Fitting a helical minibinder to an E. coli glycosyltransferase

The site on this Escherichia coli family 4 glycosyltransferase posed a problem of mixed chemistry. Methionine, valine and tyrosine side chains lay among carboxylates and amides, so a binder had to cover greasy surface without leaving polar groups buried and unpaired. All structures and outcomes described here were computed, and no affinity was measured.

Target sequence: MVAKKFNNINGEIKFVFIGRLHSQKGVDRALKYIHLFKKQHEEIRFDIYGPDEGELNNIINKVNKLGLQDKVVYKGVVDNNKVNDILTQYDFYLQFSHFEGMAMSVVDAMQVGVIPIVNNVGEIPNYVKNNINGIILDDKKLGDENYLNLNISCLLNIIKNDGGYFLYNIA

Starting binder sequence: MRKKKLLPLSKEDEEKLKLYKKILQDLYEIKEYYKEKKEKGEGKNSKKYSKIIDEIQKVKNFVHDLFFKVAALQHQ

Modelled complex:
Amino acid sequence: MVAKKFNNINGEIKFVFIGRLHSQKGVDRALKYIHLFKKQHEEIRFDIYGPDEGELNNIINKVNKLGLQDKVVYKGVVDNNKVNDILTQYDFYLQFSHFEGMAMSVVDAMQVGVIPIVNNVGEIPNYVKNNINGIILDDKKLGDENYLNLNISCLLNIIKNDGGYFLYNIA
Amino acid sequence: MRKKKLLPLSKEDEEKLKLYKKILQDLYEIKEYYKEKKEKGEGKNSKKYSKIIDEIQKVKNFVHDLFFKVAALQHQ
């Protein structure tokens, strides 16, 4: 098993998404998650990388509507050969796609020890087992704020009470 | 805070990661090919295609395990 330790359990929690900014990737759903997360833990950052494929303006508008301008940053396009180096700077990889095939971006994050926070679409349930090597949410419940808030509360308890260790099994 | 500490992989292990990722991608494509055949057949040969899909998934699971065992060498 590989353990992730958070060096500052009361400090900034860093989230990332890397991918095409297309509605299929559900970045708007990730922004709602970040909004709810901020209400339970103020010190967060969510950085978004990737080429705009029609969703960037919607993302910017939602950031403004939710009051997340100081927490969410669009970082632009990155070279594929730098993705792993960028990923290592973050604690969580956040992706709530409406549908997926292989979802290799999730595999890439897991490879370098970034903990995925994802939904159960496509091949993702073959890679991510909840509370073992990541957080996998029920896609049908992503509109339920009580569901999301409970999951966020549980995650924060793991981070704060277990010395910041998050175990994941490479299997 | 500085960059996360990843232990360096040997060149051989780095090549294994690239190889296993490529194999996983190809197996996914082959699995999708047979899923499409099963859907287009409207029940004809459905059990045959289901068996092929299941066997592909078993191989994918095995390669997935190989990939992450090597990836785990980076973390300590």
């Amino acid at each position: 098993m590989v353990a992730k330790k958070f060096n500052n359990i009361n400090g900034e929690i860093k989230f990332v998404f890397i991918g095409r900014l297309h509605s299929q990737k559900g970045v708007d759903r990730a922004l709602k998650y970040i909004h709810l997360f901020k209400k339970q833990h103020e010190e967060i950052r969510f950085d978004i990388y990737g080429p705009d494929e029609g969703e960037l303006n919607n993302i910017i508008n939602k950031v403004n509507k939710l009051g997340l301008q100081d927490k969410v940053v669009y970082k632009g396009v990155v070279d594929n050969n730098k993705v792993n180096d960028i990923l290592t700077q973050y604690d969580f990889y956040l992706q709530f796609s409406h549908f997926e095939g292989m979802a290799m971006s999730v595999v890439d994050a897991m490879q370098v020890g970034v903990i995925p926070i994802v939904n159960n679409v496509g091949e993702i349930p073959n890679y991510v087992k909840n509370n073992i090597n990541g957080i996998i949410l029920d896609d049908k419940k992503l509109g339920d704020e009580n569901y999301l808030n409970l999951n966020i509360s549980c995650l924060l308890n793991i981070i704060k009470n277990d010395g910041g260790y998050f175990l994941y099994n490479i299997a | 805070m500085r960059k996360k500490k990843l232990l360096p992989l040997s060149k051989e292990d780095e090549e294994k990661l690239k190889l296993y990722k490529k194999i996983l991608q190809d197996l996914y494509e082959i699995k999708e090919y047979y899923k499409e055949k099963k859907e287009k057949g409207e029940g004809k040969n459905s059990k045959k295609y289901s068996k092929i899909i299941d066997e592909i998934q078993k191989v994918k699971n095995f390669v997935h395990d190989l990939f992450f065992k090597v990836a785990a060498l980076q973390h300590q």

The binder had two helices with a loop at each end. Each variant was compared with the parent sequence, meaning the best design up to that point, and replaced it only by ranking better.

The first substitution was F67Y, in the binder's second helix, where Phe67 lay against the target's Val107 and Gln111. Predicted binding was unchanged, and the parent stayed. Tyrosine kept the same neighbours, so the ring was probably doing the work, with no evident help from the hydroxyl.

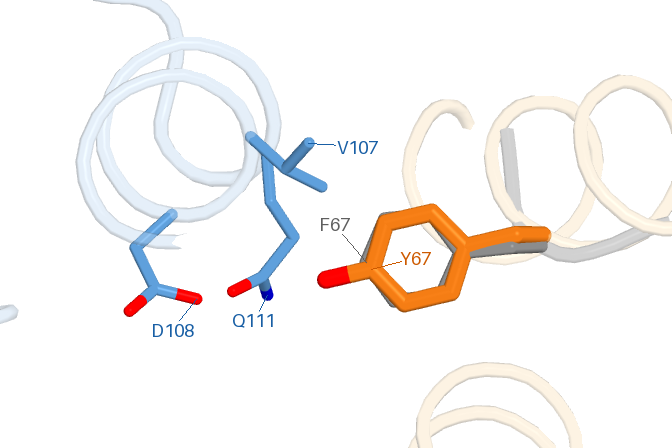
F67Y is shown by the target's Val107, Asp108 and Gln111, with the old side chain gray, the new one orange and target residues blue. Dashes in these pictures mark polar contacts in a single prediction; the text goes by what most predictions agree on, which may be fewer bonds.

L24R replaced a first-helix leucine that only grazed the target's Met102. The variant ranked about the same and was set aside. Arginine made fuller contact with Met102, but the cost of bringing a charge beside a nonpolar side chain may have cancelled the gain.

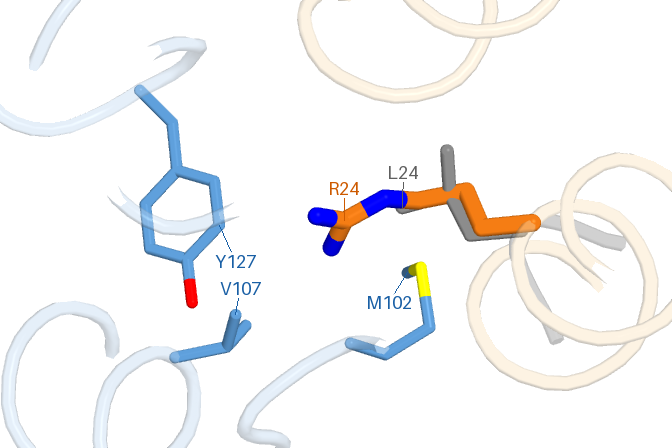
L24R is shown with the target's Met102, Val107 and Tyr127.

H75T altered the binder's C-terminal loop, where His75 rested on the target's Val2 and Val112 and hydrogen-bonded to the backbone of Gln111. Computed binding held steady, and the substitution was not kept. The shorter threonine merely brushed the target's Val112 and Gly113, which suggested that the histidine's hydrogen bond had been worth little overall.

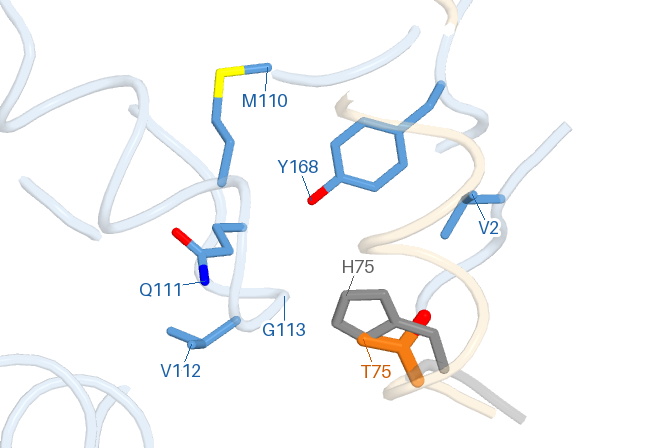
H75T is shown with the target's Val2, Gln111, Val112 and Gly113.

L24M changed the leucine at the edge of the target's Met102 to methionine. This variant ranked better and became the parent sequence. Met24 also made only glancing contact with Met102, so the contacts did not explain the gain.

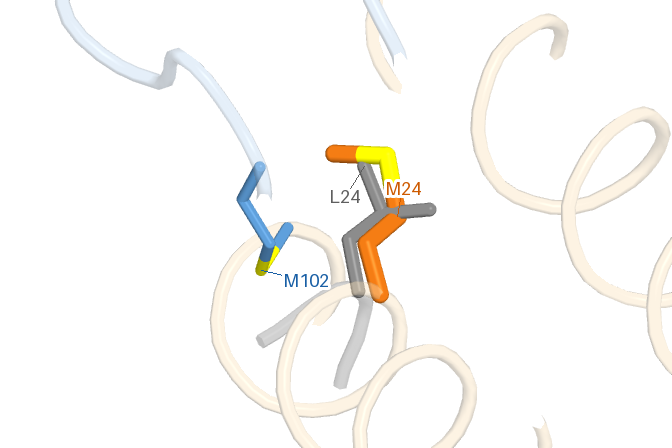
L24M is shown beside the target's Met102.

K4R fell in the N-terminal loop. The binder's Lys4 touched the target's Thr88, hydrogen-bonded to the backbone of Tyr90, and lay against the target's own Lys4, a like charge. Predicted binding did not shift, so lysine stayed. Arginine bonded instead to the target's Val112 backbone and touched Gly113, apparently an even trade that left the repulsion in place.

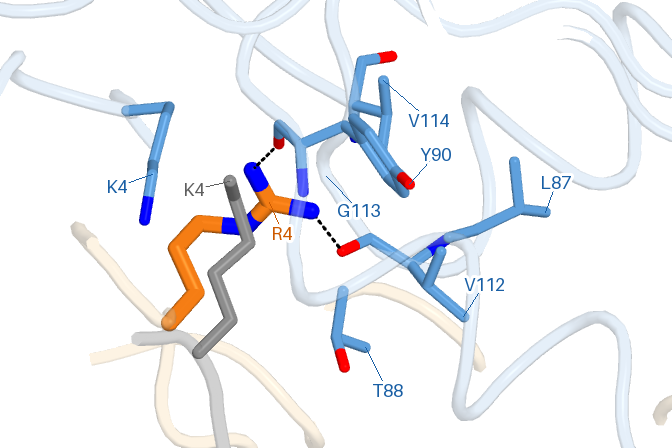
K4R is shown with the target's Lys4, Thr88, Tyr90, Val112 and Gly113.

F68Q put an amide in place of a second-helix ring that contacted the target's Val107, Met110 and Gln111. Computed binding went down sharply, and the variant was discarded. It could no longer be placed reliably on the target. Phe68 was probably a hydrophobic anchor, covering surface that a smaller, polar glutamine could not.

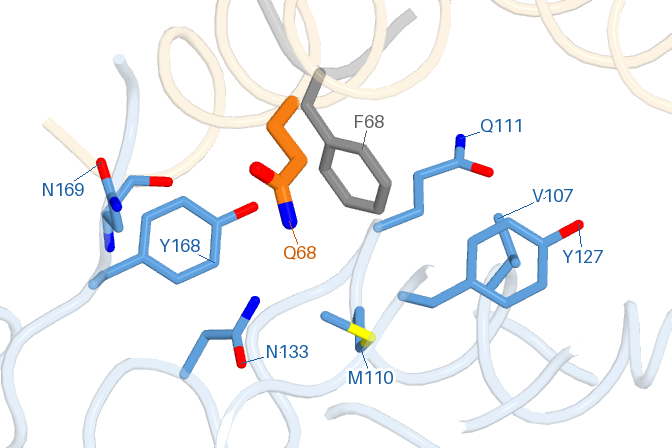
F68Q is shown with the target's Val107, Met110, Gln111 and Tyr127.

H75L again replaced the histidine that met the target's Val2, Val112 and Gln111 backbone. The variant was predicted to bind more tightly and was carried forward. Leu75 settled against the target's Val2, Gly113 and Tyr168, and the binder's Lys21 gained a hydrogen bond to the target's Gln111. Since threonine had brought no gain, this spot seemed to reward a nonpolar side chain with enough reach.

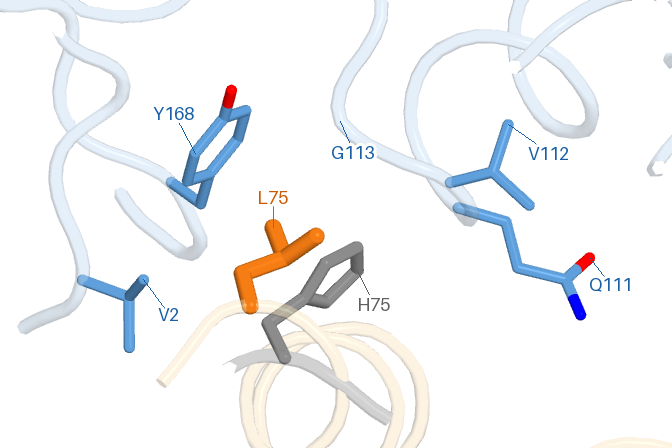
H75L is shown with the target's Val2, Gly113 and Tyr168.

H64M changed a second-helix histidine that leaned on the target's Tyr127. Computed binding went up, making this the new parent. Methionine kept that contact, plausibly at a lower cost of shedding water than the polar imidazole. Elsewhere, the binder's Leu17 reached the target's Gln111 and its Lys60 reached Met102, while its Lys4 lost the bond to the target's Tyr90 backbone.

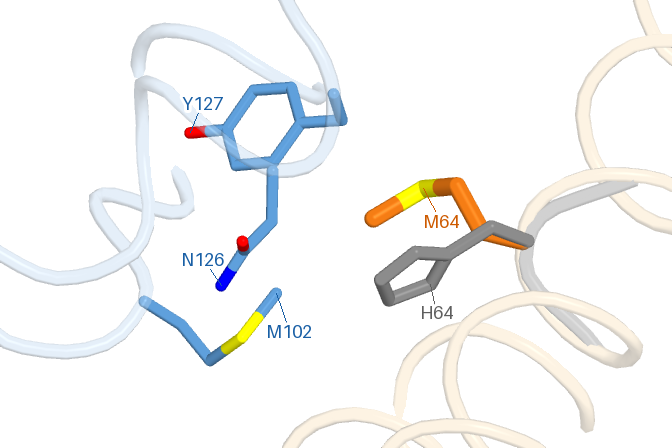
H64M is shown with the target's Met102, Asn126 and Tyr127.

Y28V, Q57L and F67K came together. In the first helix, Tyr28 covered the target's Gly101, Met102 and Glu123; in the second, Gln57 skimmed the target's Glu123 and Asn126, and Phe67 met Val107 and Gln111. The variant ranked far worse and was dropped, with no dependable bound arrangement. Removing both aromatic rings and placing a charge by the target's Val107 were plausible causes, though no single substitution could be blamed.

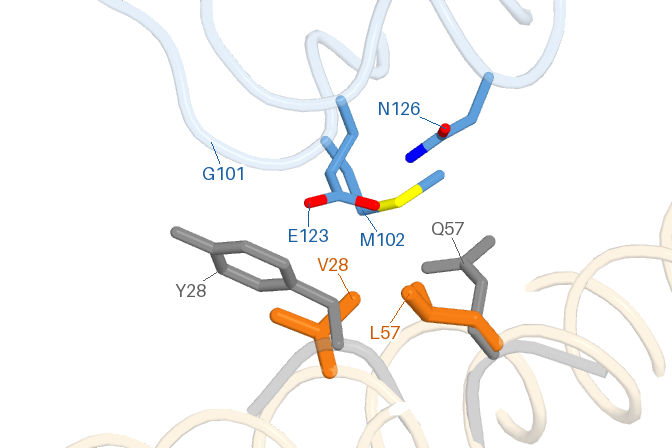
Y28V and Q57L are shown on the earlier design's pose, near the target's Gly101, Met102, Glu123 and Asn126.

Another variant combined Q57K, M64F and F67Y. Gln57 had lain at the fringe of the target's Glu123 and Asn126, Met64 on Tyr127, and Phe67 on Val107 and Gln111. Predicted binding was greatly reduced, and the parent was retained. Lys57 found no lasting partner, Phe64 touched the target's Val107 and Tyr127, and Tyr67 added a hydrogen bond to Gln111. The binder's Leu17 and Lys60 lost their nonpolar contacts, hinting at a shifted fit whose cause could not be isolated.

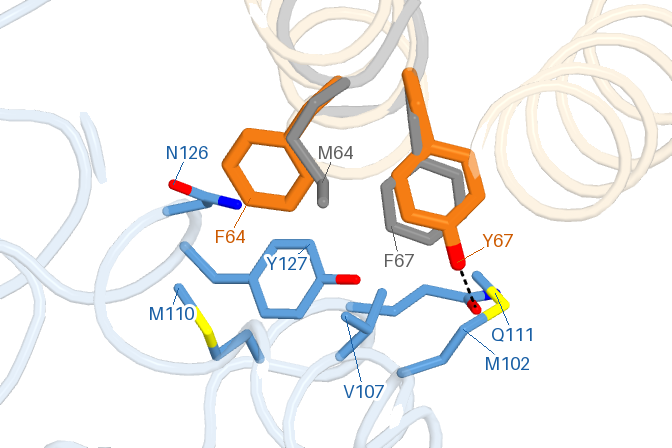
M64F and F67Y are shown with the target's Val107, Gln111 and Tyr127.

L6S, K31S and F67Y were tried as a group. The loop residue Leu6 sat on the target's Thr88 and Val112, Lys31 of the first helix formed a salt bridge with Glu123, and Phe67 met Val107 and Gln111. The variant was predicted to bind much more weakly and was not kept. Ser6 scarcely reached the target's Thr88, Ser31 had no stable contact, and Tyr67 hydrogen-bonded to the target's Gln111 while the binder's Lys21 ceased to. The lost hydrophobic cover and charge pair may both have contributed.

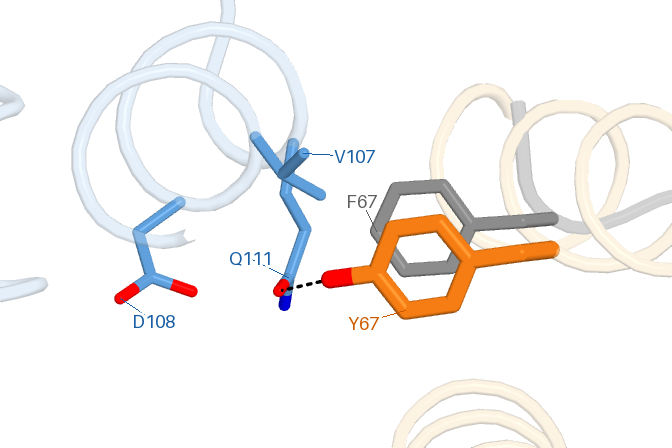
F67Y is shown with the target's Val107, Asp108 and Gln111.

K4R was then applied to the current parent, whose Lys4, still near the target's Lys4, touched Thr88 and hydrogen-bonded to the backbones of Thr88 and Gly113. The ranking was much the same, and the parent stood. Arginine preserved these interactions and added a bond to the target's Tyr90 backbone. Hydrogen bonds in an exposed loop compete with water, which may be why this bought nothing.

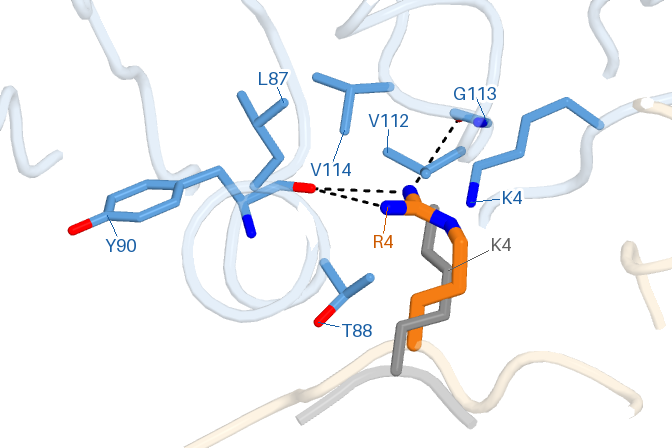
K4R is shown with the target's Lys4, Thr88, Tyr90 and Gly113.

M24L reversed the earlier substitution, removing a methionine that lightly touched the target's Met102. Predicted binding was unchanged, and Met24 remained. Leucine grazed the target's Met102 and Met104. Methionine's earlier advantage did not show in this background, so it was probably marginal or dependent on context.

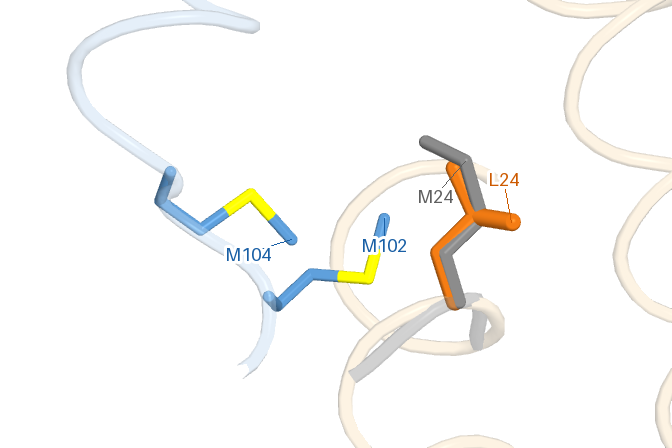
M24L is shown with the target's Met102 and Met104.

F67N, A71P and A72S all fell in the second helix, where Phe67 contacted the target's Val107 and Gln111, Ala71 touched Gln111, and Ala72 touched Ile170. Computed binding went down steeply, and the variant was abandoned. No trustworthy complex emerged. Proline disrupts helices and the other replacements made a nonpolar face more polar, but these effects could not be separated.

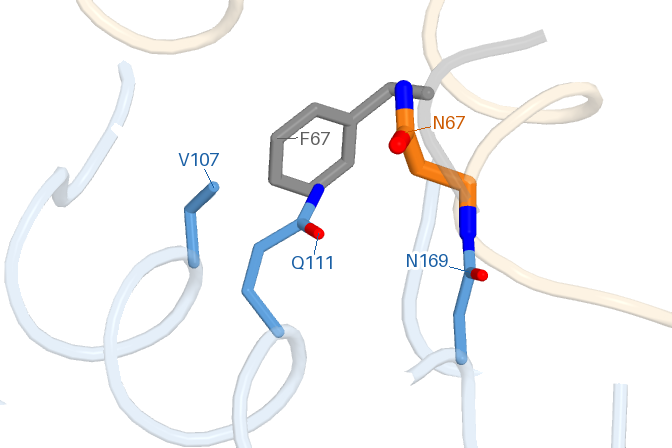
F67N is shown with the target's Val107, Gln111 and Asn169.

F67Y was next made alone in the current parent, with Phe67 still against the target's Val107 and Gln111. It ranked worse, so phenylalanine stayed. Tyr67 hydrogen-bonded to the target's Gln111, but the binder's Lys21 and Leu17 lost their hold on that residue. The hydroxyl may have displaced interactions that the starting design lacked, which would explain why it had been harmless there.

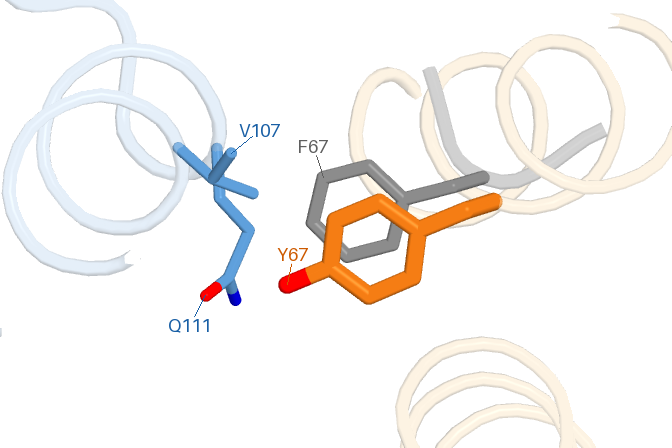
F67Y is shown with the target's Val107 and Gln111.

K4R, K60M and M64F were introduced together. The binder's Lys4 engaged the target's Thr88 and Gly113 near a like charge, Lys60 in the second helix touched Met102 and formed a salt bridge with Glu123, and Met64 rested on Tyr127. Predicted binding was improved, and all three substitutions entered the parent sequence. Arg4 bonded to the target's Thr88 and Tyr90 backbones, clear of the like charge, while Met60 gave up the salt bridge and only skimmed Met102 and Glu123. Phe64 spread across the target's Met102, Asn126 and Tyr127, and the binder's Met24 pressed closer to Met102. A better-filled hydrophobic patch was a plausible reason, but no substitution could take sole credit, and M64F had also appeared in a far worse variant.

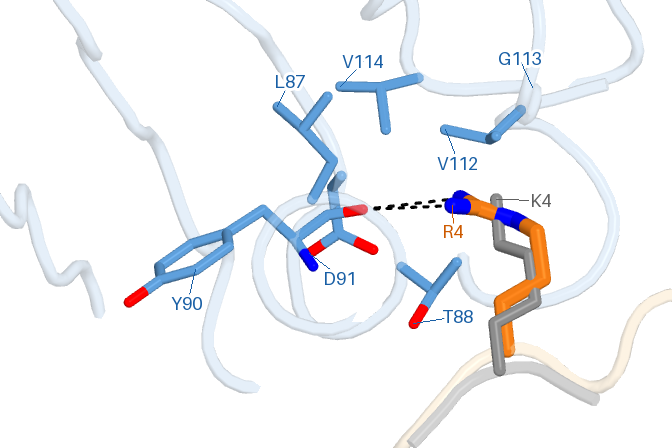
K4R is shown with the target's Thr88, Tyr90, Asp91 and Gly113.

Q57K, on its own, replaced the glutamine bordering the target's Glu123 and Asn126. The variant was predicted to bind more weakly and was dropped. Lysine formed no persistent contact despite the nearby carboxylate, and the binder's Lys21 and Met24 drew back from the target's Val107 and Met102, respectively. A subtle change in seating may have been responsible, here and in the earlier variant carrying Q57K.

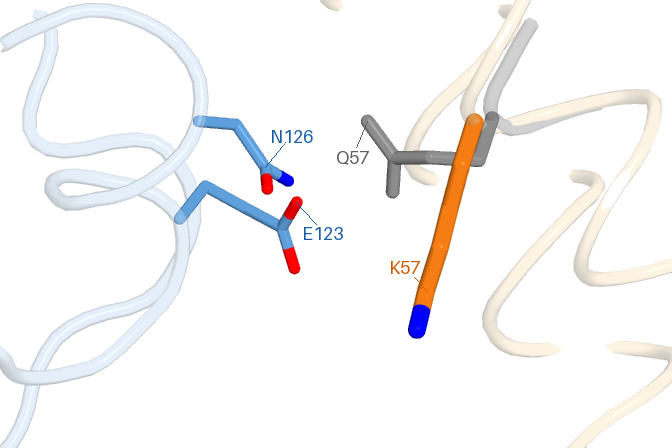
Q57K is shown with the target's Glu123 and Asn126.

M24L was revisited with Met24 now firmly against the target's Met102. Computed binding stayed level, and methionine was retained. Leucine only brushed Met102, and the binder's Phe64 lost touch with the target's Asn126, suggesting that neither contact was decisive.

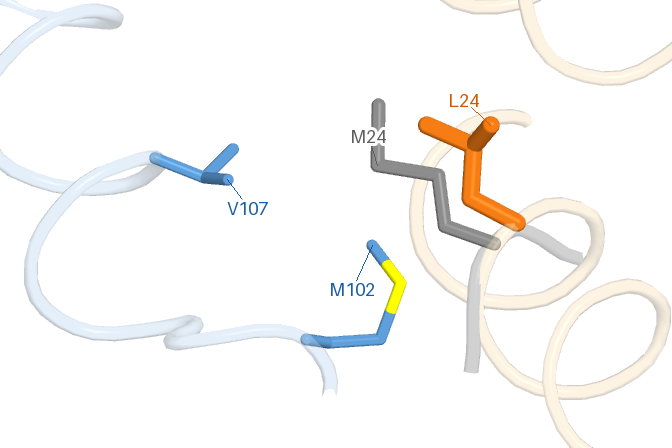
M24L is shown with the target's Met102 and Val107.

The best design overall carried K4R, L24M, K60M, H64F and H75L relative to the start. It ranked far better than the starting binder, and its interface was predicted with confidence.

Final binder sequence: MRKRKLLPLSKEDEEKLKLYKKIMQDLYEIKEYYKEKKEKGEGKNSKKYSKIIDEIQKVMNFVFDLFFKVAALQLQ

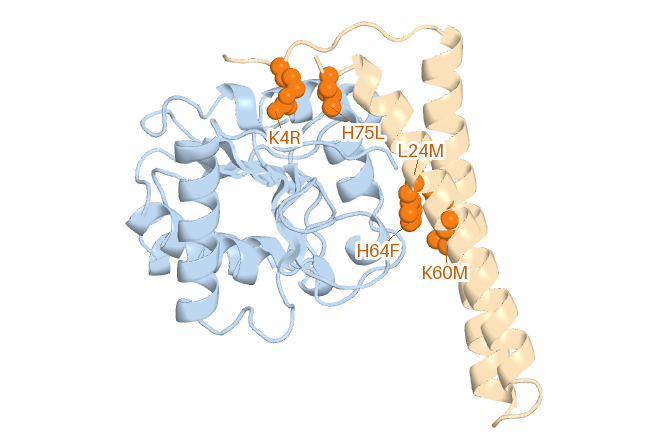
The whole final complex is shown with the target pale blue, the binder pale orange and the side chains that differ from the start as orange spheres.

The predictions favored a nonpolar face on the binder's second helix. That meant phenylalanine at position 68 against the target's Met110 and Tyr127, phenylalanine at 67 over Val107 and Gln111, and methionine or, in the right company, phenylalanine at 64 on Tyr127. Just beyond the helix, leucine at 75 suited the target's Gly113 and Tyr168. The best design also kept Tyr28 over the target's Met102, Leu6 on Thr88 and Val112, and salt bridges from Lys21 to the target's Asp108 and from Lys31 to Glu123, although none of these was tested alone. Binder positions 4 and 24 were more forgiving.

The predictions argued against glutamine at binder position 68, lysine at 57, and tyrosine at 67 once other side chains had engaged the target's Gln111. Combinations that removed interface rings, put proline in the helix, or traded Leu6 and Lys31 for serine also fared poorly. On the whole, the computed rankings favored well-fitted hydrophobic cover over additional hydrogen bonds.